# A Nanobody Against an Acidic Helical Surface

A protein surface that mixes carboxylates with small hydrocarbon side chains poses two problems at once. A binder must replace the water it strips from the charged groups, and it must fit the nonpolar patches between them. The site considered here, on a plasmid stabilization system protein from Pseudomonadota, was mostly helical and presented both kinds of chemistry to a nanobody (VHH).

Target sequence: MTRVRILEQAAEEAIEAAAWYECERPGLGAEFAQAIEAALDLLEEEIVPLTNLPGQAGREGAKRLVLSRFPYDIIVRQQPEELIVIAVAHHSRRPGYWRKRLRT

Starting nanobody: DVQLVESGGGLVQPGGSLRLSCAASGFTLSRYNTGWFRQAPGKEREFIGSILKWTGTAFYAVSEKGRFTISRDNSKNTLYLQMNSLRPEDTAVYYCAASSRVYNLGGETYWGQGTLVTVSS

All structures and binding outcomes were predicted by computation rather than measured. Residues are numbered sequentially along each chain, not by an antibody scheme.

One target helix displayed Glu37, Asp41, Glu44 and Glu45 among nonpolar residues such as Ala30, Ala33, Ala38 and Leu40. The nanobody met it with CDR2 (contacts from positions 52 to 59) and CDR3 (101 to 105). The starting design served as the first running best.

## Trial 1: R101S

The predicted verdict on R101S was that binding worsened. In the binder's CDR3, Arg101 had formed a salt bridge with target Glu45, and the serine variant could not be placed reliably. A short, neutral side chain presumably could not replace that charge pair, so arginine stayed.

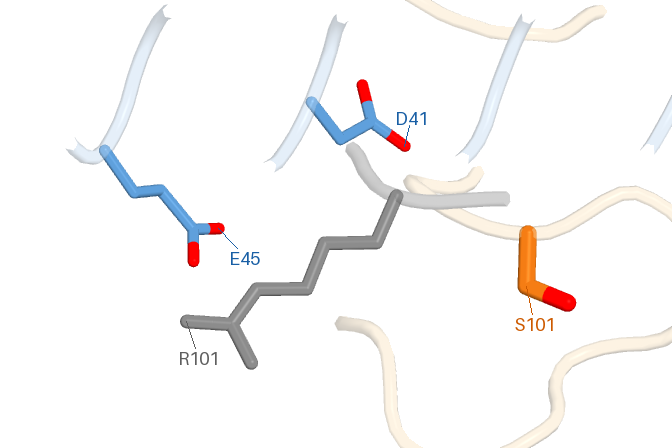
R101S laid onto the earlier pose, with the old side chain gray, the new one orange, and target Asp41 and Glu45 blue. Only one of the repeated predictions is pictured each time, with dashes for its possible hydrogen bonds; the text counts only contacts that most of the models share.

## Trial 2: L52I

When introduced into the binder, L52I impaired predicted binding. Leu52 in CDR2 had rested against target Ala33 and Glu37, whereas isoleucine left the binding geometry uncertain. Because the two are isomers, shape was the likely cause: isoleucine branches closer to the backbone.

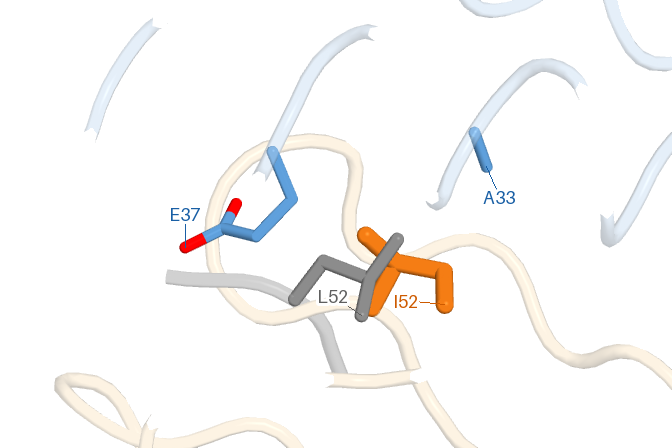
L52I beside target Ala33 and Glu37.

## Trial 3: T55S

For T55S, the prediction was reduced binding. The binder's Thr55 had made two hydrogen bonds to target Glu37, one involving backbone, and no dependable complex emerged with serine. Serine retains the hydroxyl, which suggested that threonine's methyl group mattered, perhaps as nonpolar bulk.

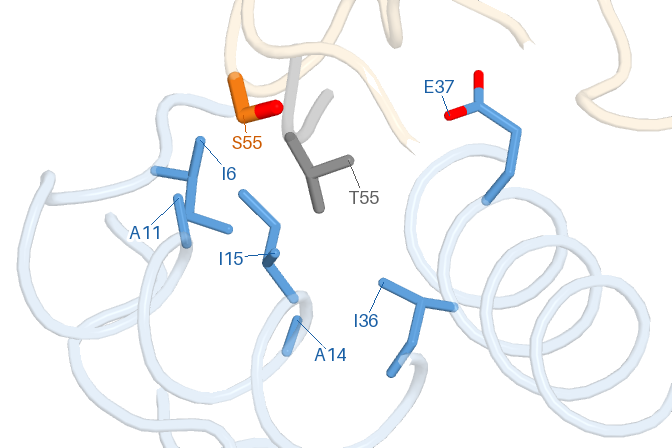
T55S among target Ala11, Ala14, Ile15, Ile36 and Glu37.

## Trial 4: F59L

With F59L, computed binding improved greatly relative to the running best. Phe59 in CDR2 had contacted target Ala18, Ala30 and Ala33. Leucine lay against target Ala30 and Gln34, and elsewhere the binder's Arg101 gained contact with target Asp41.

A smaller, more flexible hydrocarbon may have suited this alanine-rich patch better than a rigid ring. F59L was carried forward.

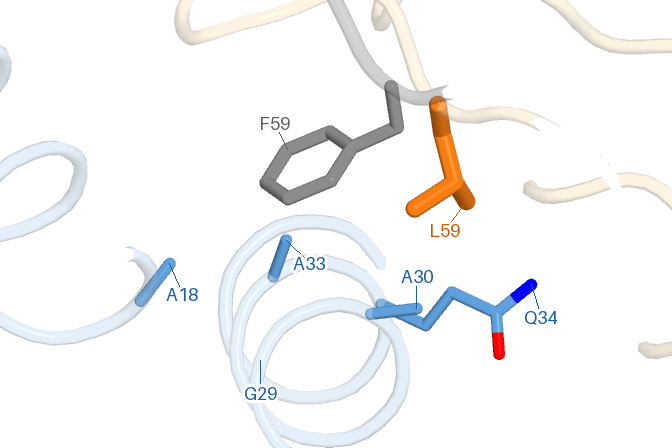
F59L with target Ala18, Ala30, Ala33 and Gln34.

## Trial 5: L59D

L59D amounted to a large downgrade in predicted binding. The binder's Leu59 had covered target Ala30 and Gln34, but the aspartate variant had no well-defined placement. Aspartate branches as leucine does, so the probable fault was its charge, which is costly to bury and unwelcome near an acidic helix.

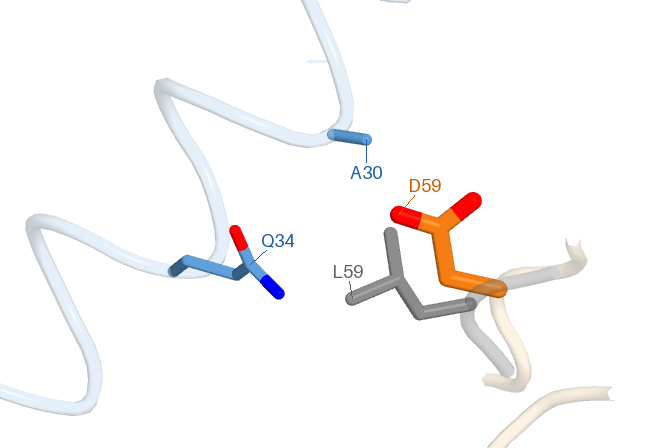
L59D laid onto the earlier pose, beside target Ala30 and Gln34.

## Trial 6: S100F

The computed verdict on S100F was much worse binding. Ser100 in CDR3 had only grazed target Asp41, yet phenylalanine left the complex unresolved. So marginal a contact did not explain the loss, although the loop's shape may have depended on serine.

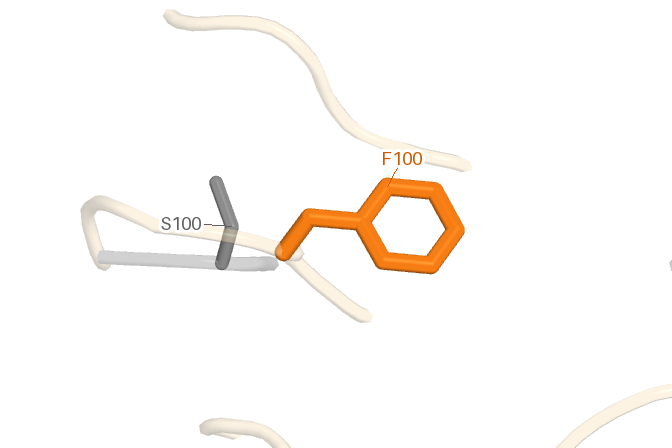
S100F in the binder, with no target residue near enough to draw.

## Trial 7: W54L

Introducing W54L severely impaired modelled binding. Trp54 in CDR2 had touched target Val4, Glu37, Leu40 and Glu44, with a backbone hydrogen bond to Glu37 and another hydrogen bond to Asp41. The leucine variant gave no trustworthy arrangement.

An indole offers both a broad nonpolar face and an NH donor. Leucine, smaller and without a side-chain donor, probably could not serve this mixed surface.

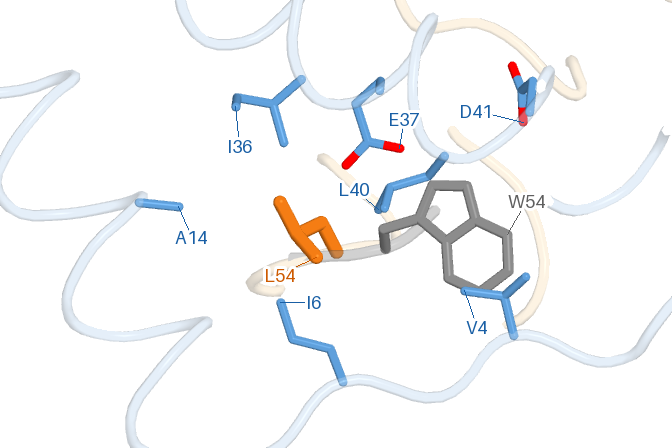
W54L with target Val4, Glu37, Leu40 and Asp41.

## Trial 8: S100G

The prediction for S100G was sharply reduced binding. The binder's Ser100 had made only glancing contact with target Asp41, and with glycine the nanobody's position became uncertain. Both enlarging and removing the side chain had now fared badly, suggesting a role in organizing CDR3 that the target contacts did not reveal.

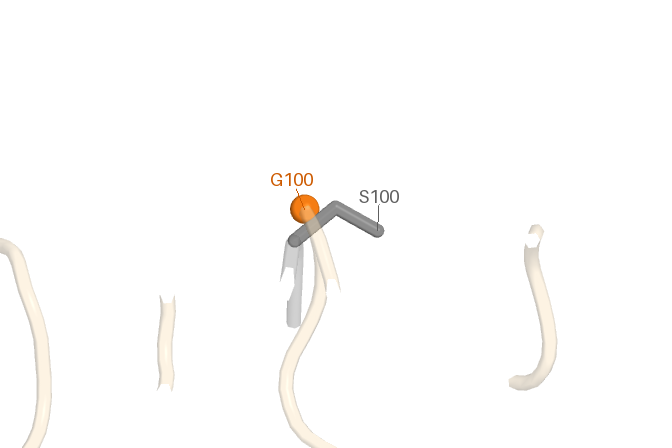
S100G in the binder, with no target residue within drawing range.

## Trial 9: V102S/N104S

With V102S/N104S, predicted binding improved over the running best. In CDR3, Val102 had leaned on target Gln34 and Glu37. Ser102 gave up that packing in this model but kept the backbone hydrogen bond to target Asp41. The binder's Asn104 had lacked a steady partner, while Ser104 just reached target Ala38.

Nearby, the binder's Leu105 gained contacts with target Asp41 and Leu42, and its Arg101 ceased packing against Asp41. Smaller side chains may have let the loop settle differently, but neither substitution was tested alone. Both were carried forward.

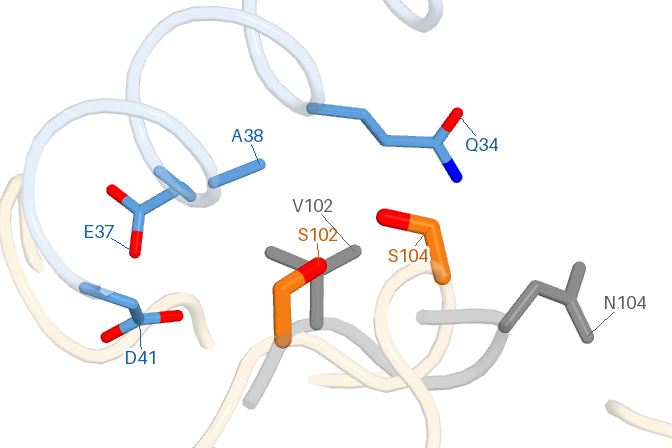
V102S/N104S opposite target Gln34, Glu37, Ala38 and Asp41.

## Trial 10: L52N

L52N represented a major downgrade in computed binding. The binder's Leu52 had lain against target Glu37, and asparagine yielded no reliable model of the complex. Glutamate has a hydrocarbon stem beneath its charge, which leucine plausibly covered better than a polar amide could.

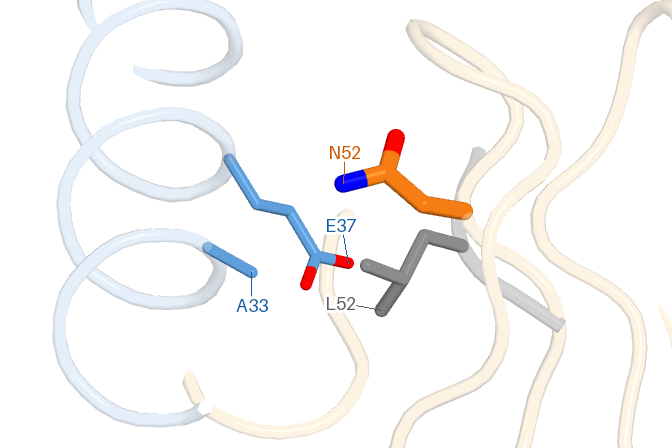
L52N beside target Ala33 and Glu37.

## Trial 11: W54R/T57F

The predicted verdict on W54R/T57F was that binding worsened greatly. In CDR2, Arg54 formed salt bridges with target Glu37, Asp41 and Glu44 but lost tryptophan's packing against Val4 and Glu44. The binder's Phe57 kept threonine's contact with target Ile15 and added Ala18 and Ala33.

Elsewhere in the binder, Leu52 gained contact with target Ala33, Lys53 lost its backbone hydrogen bond to target Glu37, and Thr55 parted from target Ile15. The new contacts apparently did not repay these losses, though the blame could not be divided between the substitutions.

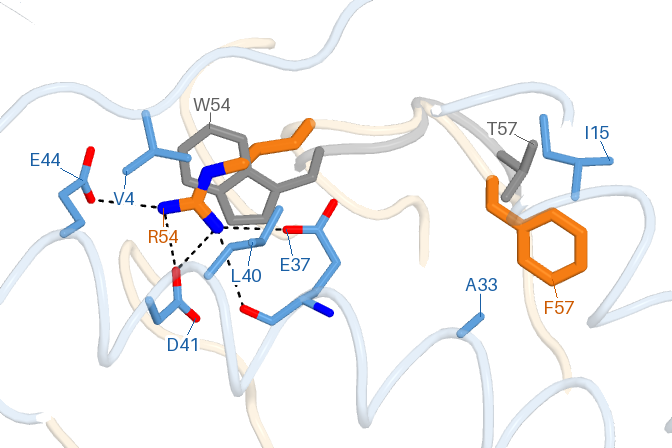
W54R/T57F with target Val4, Ile15, Ala33, Glu37, Asp41 and Glu44.

## Trial 12: T55L

When placed in the binder, T55L improved predicted binding. Thr55 had touched target Ile15 and hydrogen-bonded twice to Glu37. Of these interactions, Leu55 retained only the backbone bond, but it reached target Ala11, Ala14, Ala33 and Ile36.

Filling this nonpolar space between helices seemed to be worth more than the hydroxyl's bond, consistent with the earlier loss on shrinking to serine. T55L joined the running best.

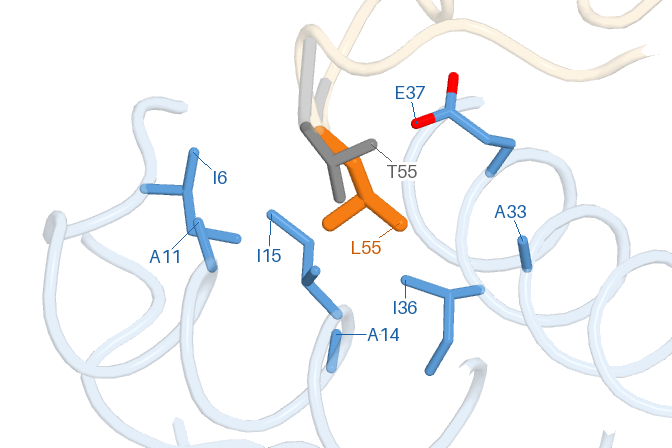
T55L among target Ala11, Ala14, Ile15, Ala33, Ile36 and Glu37.

## Trial 13: W54R

Examined alone, W54R was predicted to reduce binding. The binder's Arg54 again paired with target Glu37, Asp41 and Glu44, while tryptophan's packing against Val4 and Glu44 disappeared. Binder leucines 52, 55 and 59 gained contacts, but Lys53 again lost its backbone bond to target Glu37.

Charge complementarity was therefore not enough. Salt bridges carry a desolvation cost, and the flat indole may also have held CDR2 in better register.

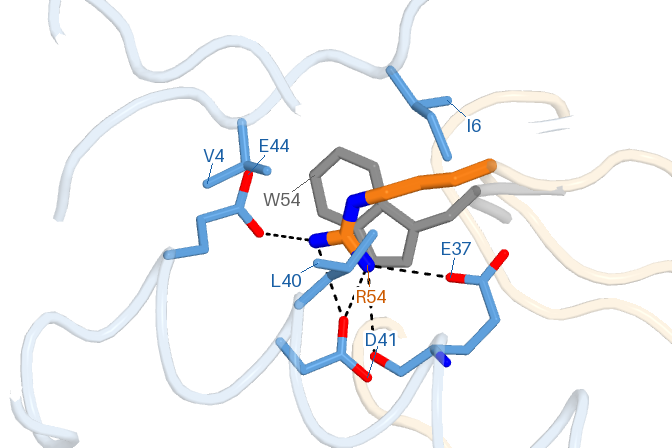
W54R with target Val4, Glu37, Leu40, Asp41 and Glu44.

## Trial 14: L52N/L105R

With L52N/L105R, modelled binding weakened greatly relative to the running best. The binder's Asn52 still touched target Glu37, but Arg105 found no steady partner where leucine had covered target Ala38, Asp41 and Leu42. Binder residues 53, 54 and 55 all lost their backbone bonds to target Glu37.

Because L52N had already been damaging in an earlier background, the cost of L105R itself remained unclear.

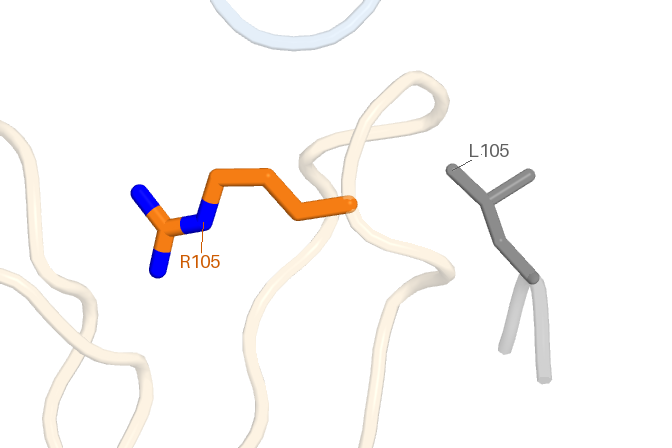
L105R, with the old binder laid onto the new pose and no target residue close enough to draw.

## Trial 15: W54M/L55T

W54M/L55T was a steep downgrade in expected binding. The binder's Trp54 and Leu55 had together covered nonpolar target residues including Val4, Ala11, Ile36 and Leu40, and the variant could not be positioned with confidence. Threonine reversed the gain of trial 12, and methionine lacked the indole's ring and donor. Both probably contributed, although W54M was never isolated.

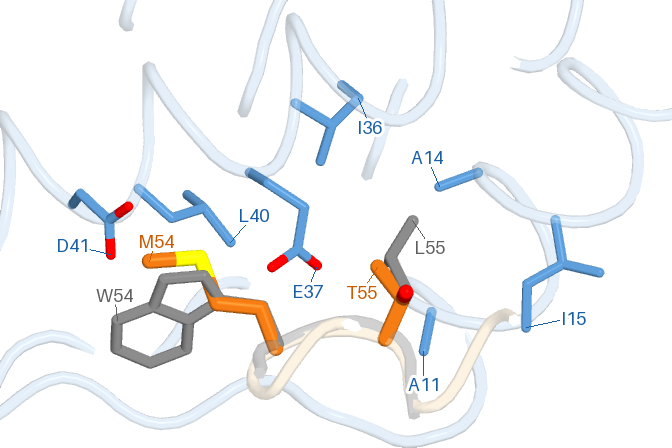
W54M/L55T laid onto the earlier pose, near target Ala11, Ala14, Ile36, Glu37, Leu40 and Asp41.

## Trial 16: L55P

The computed verdict on L55P was far weaker binding. The binder's Leu55 had combined nonpolar packing with a backbone hydrogen bond to target Glu37, and proline gave no credible complex. Proline lacks a backbone NH and restricts the chain's angles, so it probably disrupted that bond while filling less of the space.

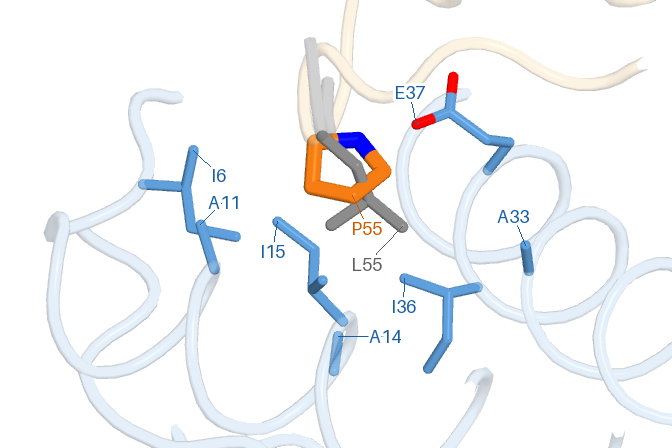
L55P laid onto the earlier pose, among target Ala11, Ala14, Ala33, Ile36 and Glu37.

## Trial 17: L52N

Introduced alone into the updated running best, L52N strongly impaired predicted binding. Like leucine, the binder's Asn52 touched target Glu37. However, binder Lys53 and Trp54 lost their backbone bonds to that residue, and Leu105 lost contact with target Asp41.

Leu52 thus appeared to position its neighbors in the loop. A large loss like that of trial 14 did not require L105R.

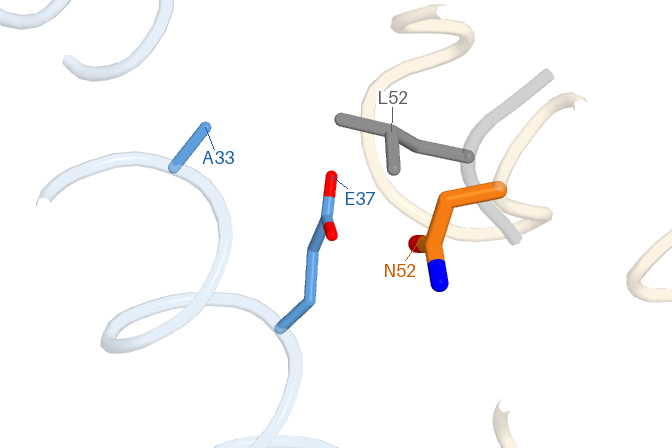
L52N with target Ala33 and Glu37.

## What the target asks of a binder

The best design overall was that of trial 12, carrying T55L/F59L/V102S/N104S. Its predicted binding was far better than the starting design's, and its interface was modelled with confidence.

Final nanobody: DVQLVESGGGLVQPGGSLRLSCAASGFTLSRYNTGWFRQAPGKEREFIGSILKWLGTALYAVSEKGRFTISRDNSKNTLYLQMNSLRPEDTAVYYCAASSRSYSLGGETYWGQGTLVTVSS

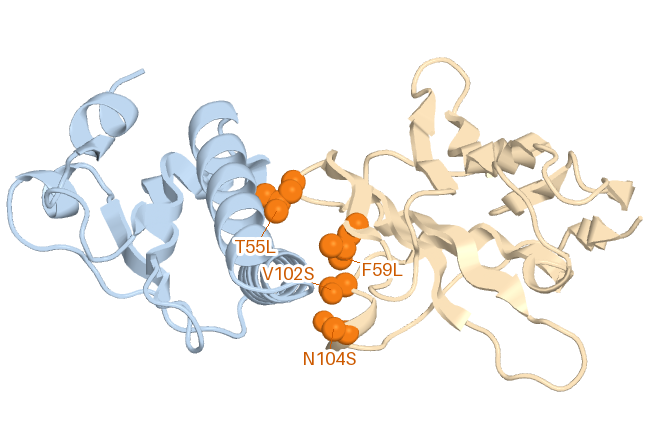
The final complex, with the target pale blue, the binder pale orange, and side chains that differ from the start as orange spheres.

The predictions favored a CDR2 that gripped target Glu37 through backbone hydrogen bonds from positions 53 to 55. Within that loop, they preferred tryptophan at 54, to span nonpolar surface and bond to target Asp41. Leucine was the favored side chain at 52 against target Glu37, at 55 between the helices, and at 59 over target Ala30 and Gln34.

The binder's Lys53 met target Asp41 and Glu44, and its Arg101 met target Glu45, although only the arginine was tested. In CDR3, the predictions also favored serine at 100 and the serine pair at 102 and 104, with Leu105 lying across target Ala38, Asp41 and Leu42. In the final model, binder Ser102 also rested against target Glu37 and Ala38.

They disfavored isoleucine or asparagine at binder position 52, leucine or arginine at 54, serine or proline at 55, a bulky ring or an acid at 59, and either replacement of Ser100. Acidic as this surface was, closely fitted nonpolar side chains and intact backbone bonds fared better than additional salt bridges.